Refining a minibinder against a phage tail assembly protein

The starting design is a 63-residue minibinder that rests three helices against a phage tail assembly protein. All structures and changes in binding described here come from computation, not measurement.

Target: MTFDKRLSATIELEFPIEIAGVAVKSVTMRRPKVRDEVAMQRIKGTPSDQAAWLLATLCELAPDEFEQLDAVDSDRLMEQYLAFKGKALSQGSAEE

Starting design: QQEQEEQAIVEVLEKLDDDALERLQSITKSYLREYGRGSPAGEFYRMLLYLIMYVEIRRALAA

A model of the two together, with the target as the first chain:
Amino acid sequence: MTFDKRLSATIELEFPIEIAGVAVKSVTMRRPKVRDEVAMQRIKGTPSDQAAWLLATLCELAPDEFEQLDAVDSDRLMEQYLAFKGKALSQGSAEE
Amino acid sequence: QQEQEEQAIVEVLEKLDDDALERLQSITKSYLREYGRGSPAGEFYRMLLYLIMYVEIRRALAA
Repeated sequence: MTFDKRLSATIELEFPIEIAGVAVKSVTMRRPKVRDEVAMQRIKGTPSDQAAWLLATLCELAPDEFEQLDAVDSDRLMEQYLAFKGKALSQGSAEE
Repeated sequence: QQEQEEQAIVEVLEKLDDDALERLQSITKSYLREYGRGSPAGEFYRMLLYLIMYVEIRRALAA
């Protein structure tokens, strides 16, 4: 299997979570595919439940595990998702 | 009740053109970073960002 860093990103958690008694200090989000976005629309719940489901799924987290995340860390995951979609590249670098 | 509130917001978001939606997304991210840490206002902006994501995906799949 070939690792391609364009296909996933690892996010270090500011506040580790506990899964099955083990501290989880980072999560790896895979790049979303159309099938993931289609699957989101089939999930029962509010629109925000569906969007959260997609983020959790891309990180291989169950819904209850995703809900354990500190808000800072879940916001970082949203940032990474938007980066994969080409929308979150607001860099602090000087543009001259 | 939350479902009804979210659907009302989604209905408004769906009326925005792509440029307006993208600008709203950027502004909402800014508010979340600046004002929303650990507060009820932050929960609203976080929800709003999720709803914008939801609408963008629906638009992309409908195209």

The binder's third helix supplies most of the interface, laying Y50, M53, Y54 and I57 on a largely nonpolar target surface that includes M40, P47, A51, L55 and M78. The first helix meets the target around T46 and S48, while the binder's R33 and R46 form salt bridges with target E79 and D75. Every substitution below is in the binder, and each design is built from, and compared with, the best design so far.

The first design is E6→D. The glutamate hydrogen-bonds to target T46 and S48, including the S48 backbone, and lies against P47. Predicted binding is sharply reduced, and the binder has no reliable placement. Aspartate keeps the charge but is one carbon shorter, so it probably cannot reach the same partners.

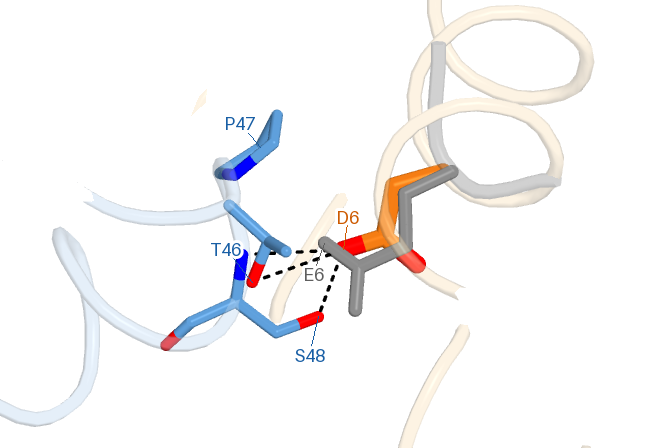
E6→D near target T46, P47 and S48, with the old side chain gray, the new one orange and target residues blue. These views use one predicted model apiece and draw its polar contacts as dashes; the text counts only contacts that most of the models share.

Y54→W replaces a tyrosine lying on target M40 and P47. The modelled interaction gets stronger, and this becomes the best design so far. Tryptophan keeps those contacts and adds a hydrogen bond to target Q50, although binder E6 no longer packs against target T46. The broader ring, with its NH donor, plausibly suits a nonpolar patch with a polar edge.

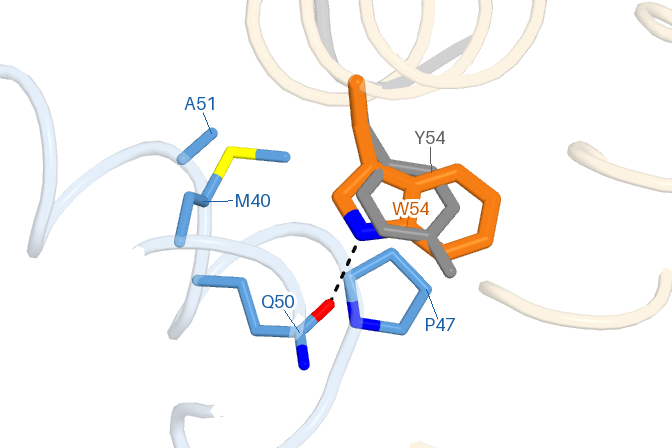
Y54→W beside target M40, P47, Q50 and A51.

Next comes E3→R + L49→F + W54→F + L61→M. The old residues touch, respectively, target T46; M78; M40, P47 and Q50; and E37, V38 and Q41. The predicted effect is strongly negative. The binder shifts, F49 moves over to target A71, S74 and D75, F54 lacks the hydrogen bond, and R3 and M61 make less contact. Binder K29 takes over the salt bridge to target D75 from R46. Extra bulk at 49 may force the shift, but no single substitution can be blamed.

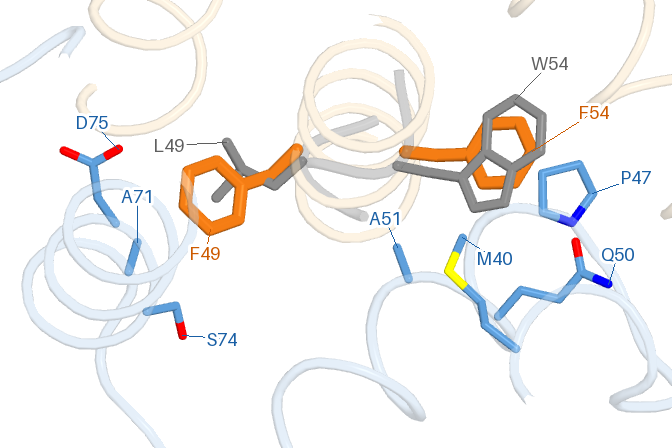
W54→F and L49→F near target M40, P47, Q50 and D75, with the old binder superimposed on the new pose.

In E22→W + W54→F + E56→M + I57→V, E22 only grazes target K87, while E56 forms a salt bridge with it. W54 occupies its patch by target Q50, and I57 rests on target E37 and M40. This combination is computed to be very unfavorable. W22 finds target L82 and G86, and V57 adds Y81, but the salt bridge and the Q50 hydrogen bond disappear. The new packing apparently cannot make up for what is lost.

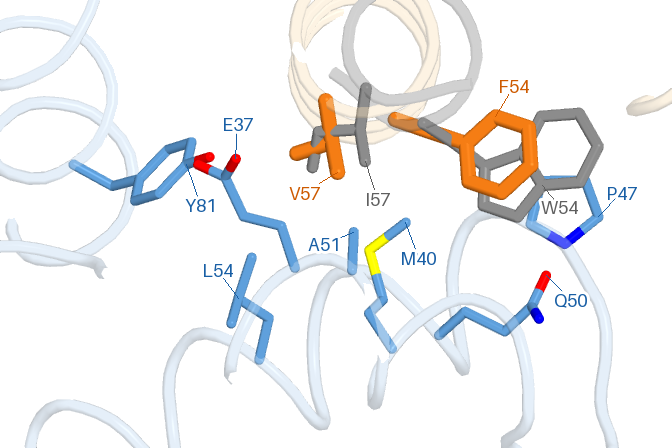
I57→V and W54→F among target E37, M40, P47, Q50 and Y81.

Another design combines K29→F + G36→P + W54→I + E56→Q. K29 lies on target L82 and L89 and hydrogen-bonds to the K87 backbone, G36 has no lasting contact, and W54 and E56 sit as before. Predicted binding is essentially unchanged. F29 spreads over target M78, E79, L82 and L89, perhaps offsetting the polar bonds lost at 29, 54 and 56. I54 still covers target M40 and P47, so tryptophan is not indispensable in this setting. The substitutions are not kept.

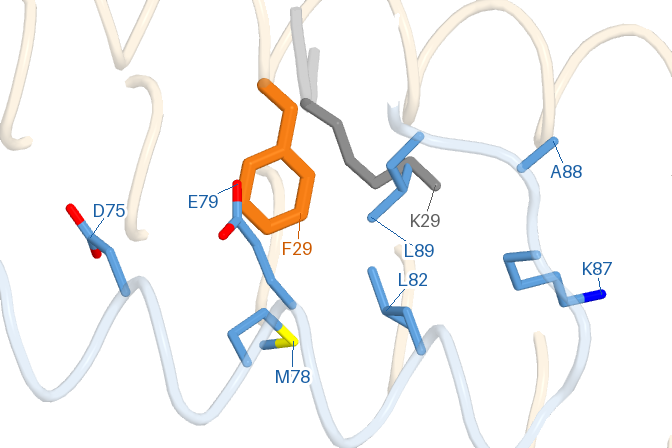
K29→F near target M78, E79, L82 and L89.

E56→Q is then tried alone, changing the residue paired with target K87. The modelled interaction gets weaker. Glutamine has a similar shape but no charge, and it merely brushes target L82. Losing the salt bridge is the likely cost, one that other substitutions may have masked in the previous design.

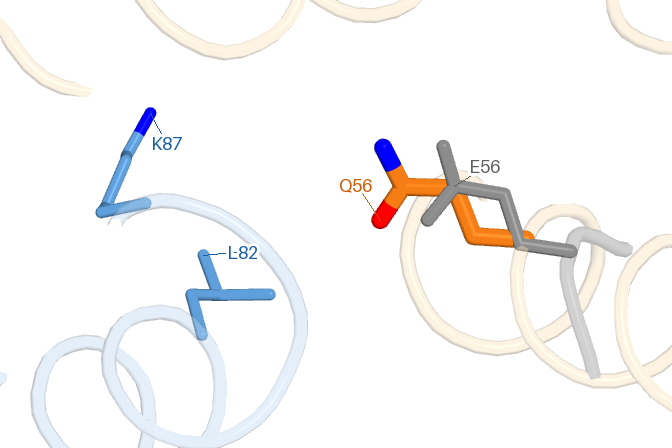
E56→Q beside target L82 and K87.

E3→A shortens a side chain that leans on target T46. The predicted effect is neutral, and E3 stays. Alanine hardly reaches the threonine, which suggests that the glutamate's contact contributes little.

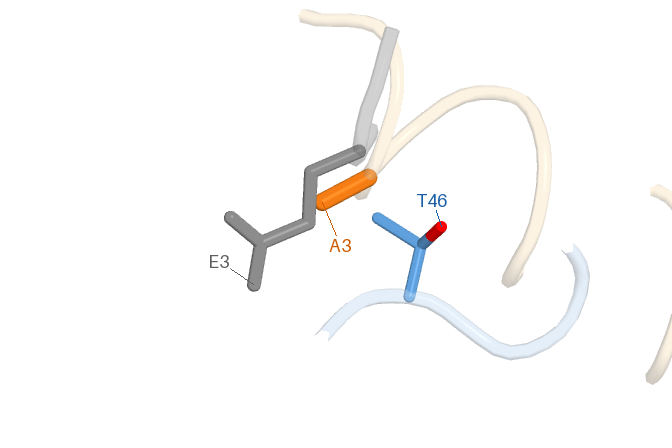
E3→A next to target T46.

The design E3→S + S26→L + E56→W + I57→R alters that same contact, a glancing one between S26 and target L89, the E56 salt bridge, and the packing of I57 on target E37 and M40. Predicted binding is greatly reduced. No dependable pose emerges, so there are no new contacts to read. A long, charged arginine may fit poorly against target M40, though any of the substitutions could contribute.

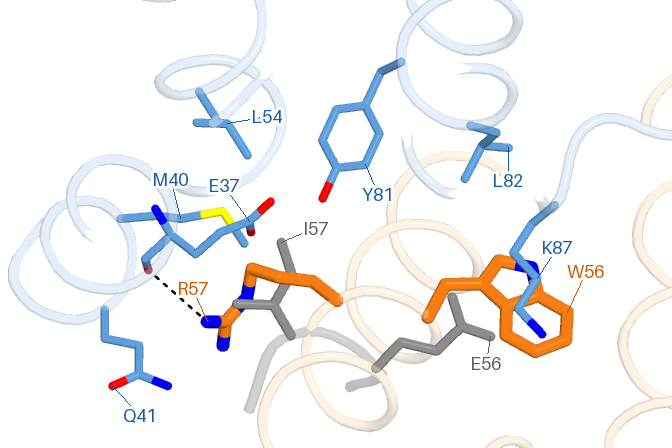
I57→R and E56→W near target E37, M40, L82 and K87.

V10→K changes a small nonpolar residue that touches target P47. The predicted effect is strongly negative, and the binder's position again becomes uncertain. Lysine probably brings too much length and charge into the space beside the proline, or disturbs the binder's own packing.

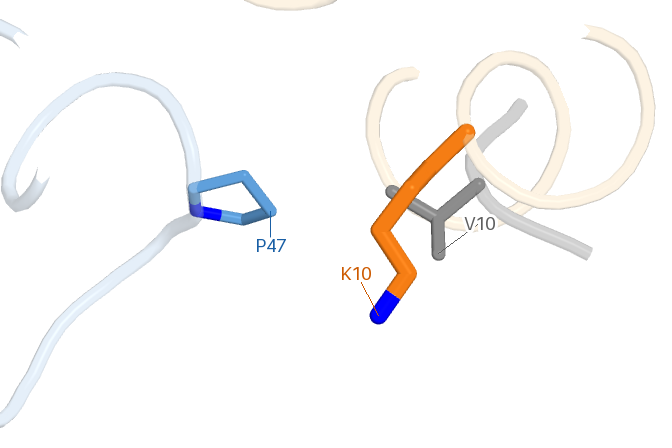
V10→K beside target P47.

E3→M + K29→M exchanges two charged residues, the first on target T46 and the second by target L82, K87 and L89. The pair is computed to be favorable and is carried forward. M3 reaches both target T46 and P47, M29 settles against target E79, and binder E6 regains its packing on T46. Flexible, nonpolar methionine may suit these edges of the interface, but the two contributions cannot be separated.

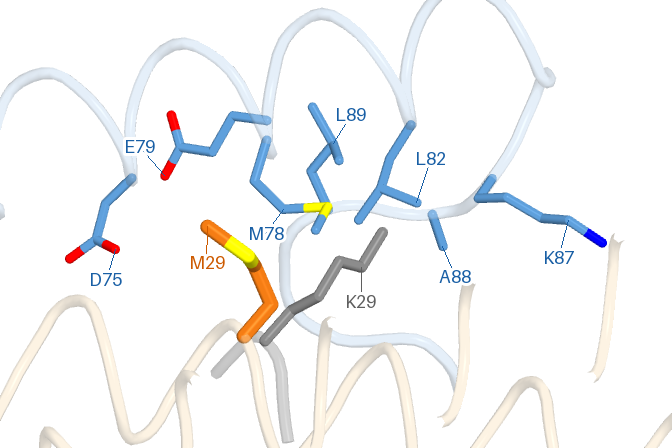
K29→M near target M78, E79, L82 and K87.

Now consider S26→A + L49→A + Y50→L + R58→Q. S26 here hydrogen-bonds to the backbone of target S90, L49 touches target M78, Y50 covers target S48, A51, A52, L55 and M78, and R58 just skims target Q41. Predicted binding is improved, making this the best design so far. A49 and L50 retain those neighbors except L55, Q58 hydrogen-bonds to target Q41, and A26 lets go of the target. Elsewhere, binder M29 reaches target M78, R46 meets target A71 and R37 pairs with target E14, while V10 leaves target P47. Smaller central side chains may let the binder seat more comfortably, though the gain belongs to the set as a whole.

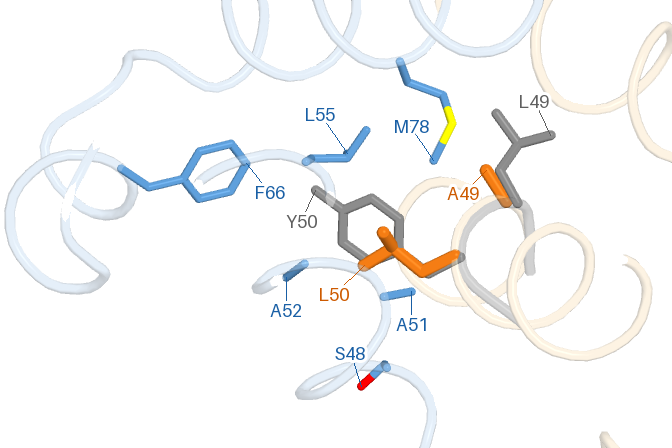
Y50→L and L49→A among target S48, A51, A52, L55 and M78.

V12→E + D17→S involves two residues with no persistent target contact. The modelled interaction stays about as strong, and neither substitution is adopted. The replacements also stay clear of the target, which probably explains the indifference.

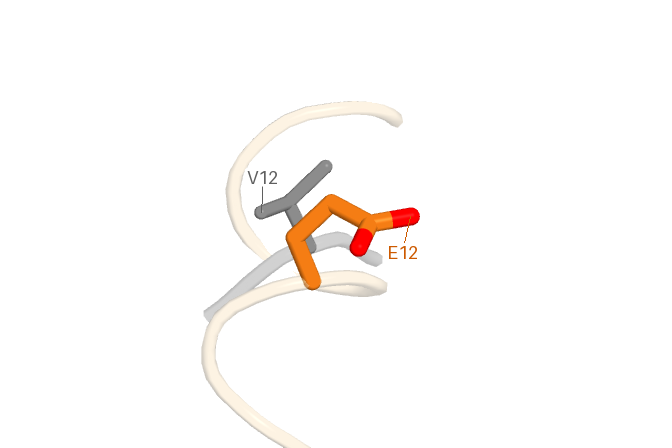
V12→E, with no target residue close enough to be drawn.

R37→S changes the loop arginine that pairs with target E14 and lies on V72. Predicted binding is about the same, so R37 remains. Serine touches only target A71. This outlying salt bridge seems to be worth little, perhaps because water competes well for exposed charges.

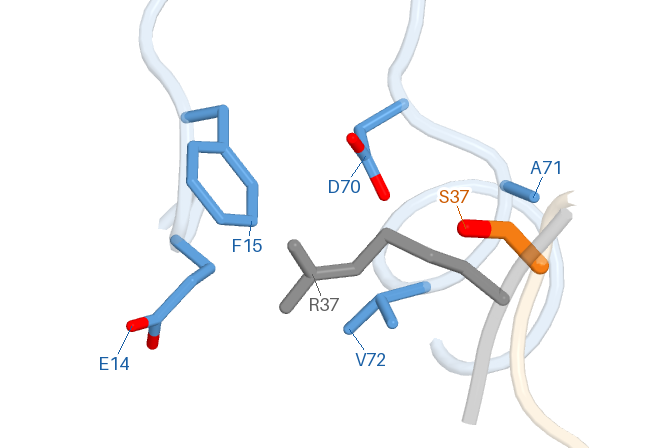
R37→S near target E14, A71 and V72.

R37→I + W54→L replaces the same arginine along with the tryptophan on target M40, P47 and Q50. The result is computed to be unfavorable. I37 keeps target V72 and L54 keeps the tryptophan's neighbors, but both polar bonds vanish, and binder M3, R46 and A49 lose some packing. Since serine is tolerated at 37, suspicion falls on position 54. That remains tentative, because isoleucine was accommodated at 54 in a different combination.

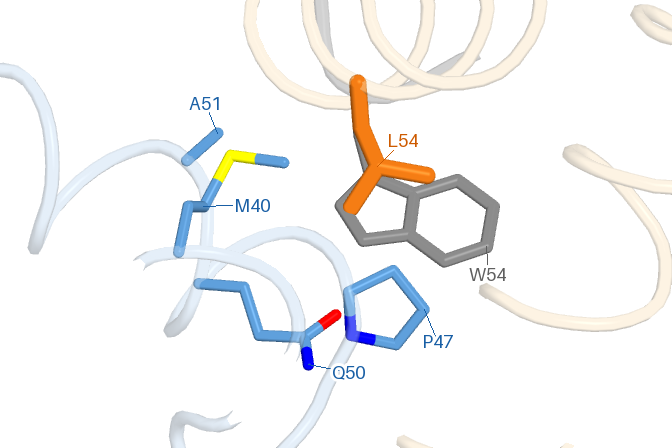
W54→L beside target M40, P47, Q50 and A51.

S30→R enlarges a second-helix residue that has no regular partner on the target. The predicted effect is negligible, and serine is retained. Arginine finds no steady partner either, despite the target's tail lying nearby.

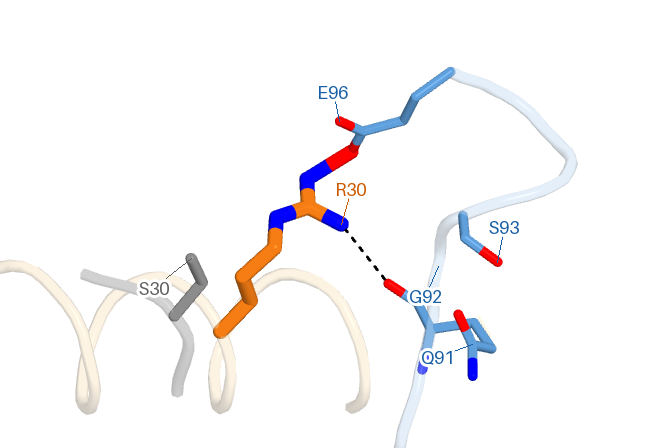
S30→R near target Q91, G92, S93 and E96.

E56→Q is tried again, now in a binder whose E56 makes no sustained target contact. Predicted binding is practically unchanged, and E56 stays. Glutamine is equally unengaged. The earlier penalty probably depended on the salt bridge to target K87, which is already absent here: the value of a substitution depends on the design around it.

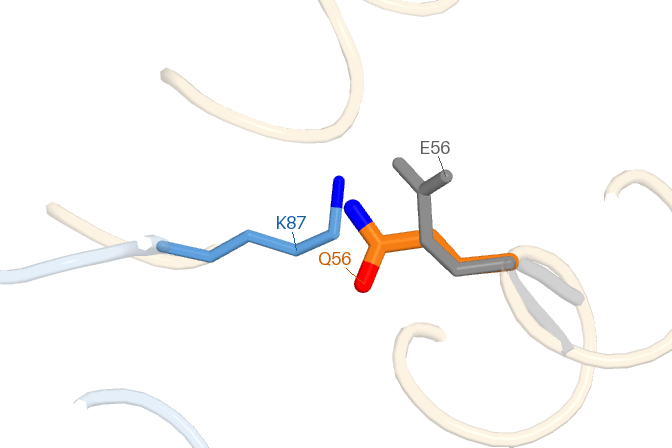
E56→Q near target K87.

M3→F + M29→L replaces the methionines lying on target T46 and P47 and on target M78, E79 and L82. The modelled interaction gets weaker. F3 holds only T46, L29 makes just fleeting contacts, and binder R37 loses its pairing with target E14. Methionine's unbranched reach may fit these sites better, although either substitution could be responsible.

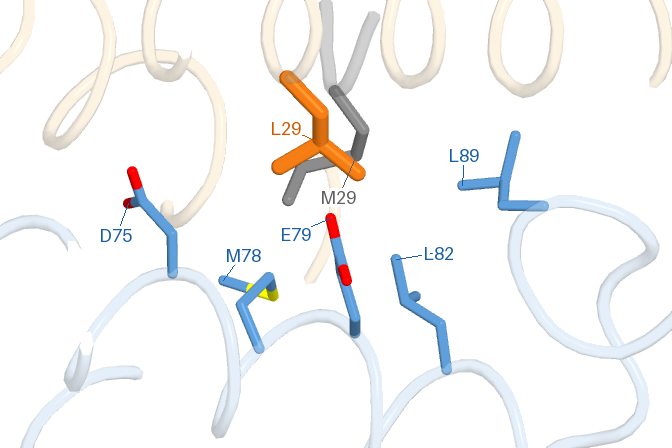
M29→L near target M78, E79, L82 and L89.

The best design overall carries E3→M + S26→A + K29→M + L49→A + Y50→L + Y54→W + R58→Q. Its predicted binding is much improved over the start, and its interface is modelled with confidence.

Final design: QQMQEEQAIVEVLEKLDDDALERLQAITMSYLREYGRGSPAGEFYRMLALLIMWVEIQRALAA

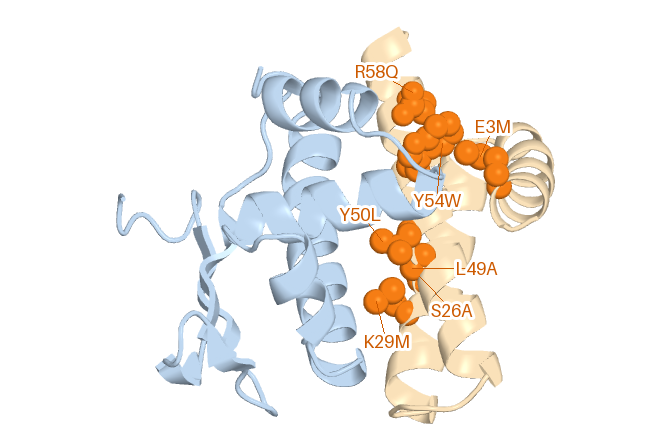
The whole final complex, with the target pale blue, the binder pale orange and side chains that differ from the start as orange spheres.

For this target, the predictions favor a mostly nonpolar third helix. Binder L50, L51, M53, W54 and I57 cover the target surface around M40, P47, A51 and M78, with L61 extending toward target V38. Tryptophan at 54 is the one gain shown in isolation, combining broad packing with a hydrogen bond to target Q50. Modest side chains at 49 and 50 and glutamine at 58, facing target Q41, are favored as part of a group, and methionines at 3 and 29 as a pair.

The polar position with the clearest requirement is binder 6, where the predictions favor a full-length glutamate reaching target T46 and S48. Binder R33 and R46 complement target E79 and D75, though neither was varied. The charge at binder 56 appears useful only when it meets target K87, and binder positions 12, 17, 30 and 37 tolerate the individual or paired changes tried there without gain. The predictions argue against shortening binder E6 or putting lysine at 10 and, less conclusively, against a bulky ring at 49 or arginine at 57.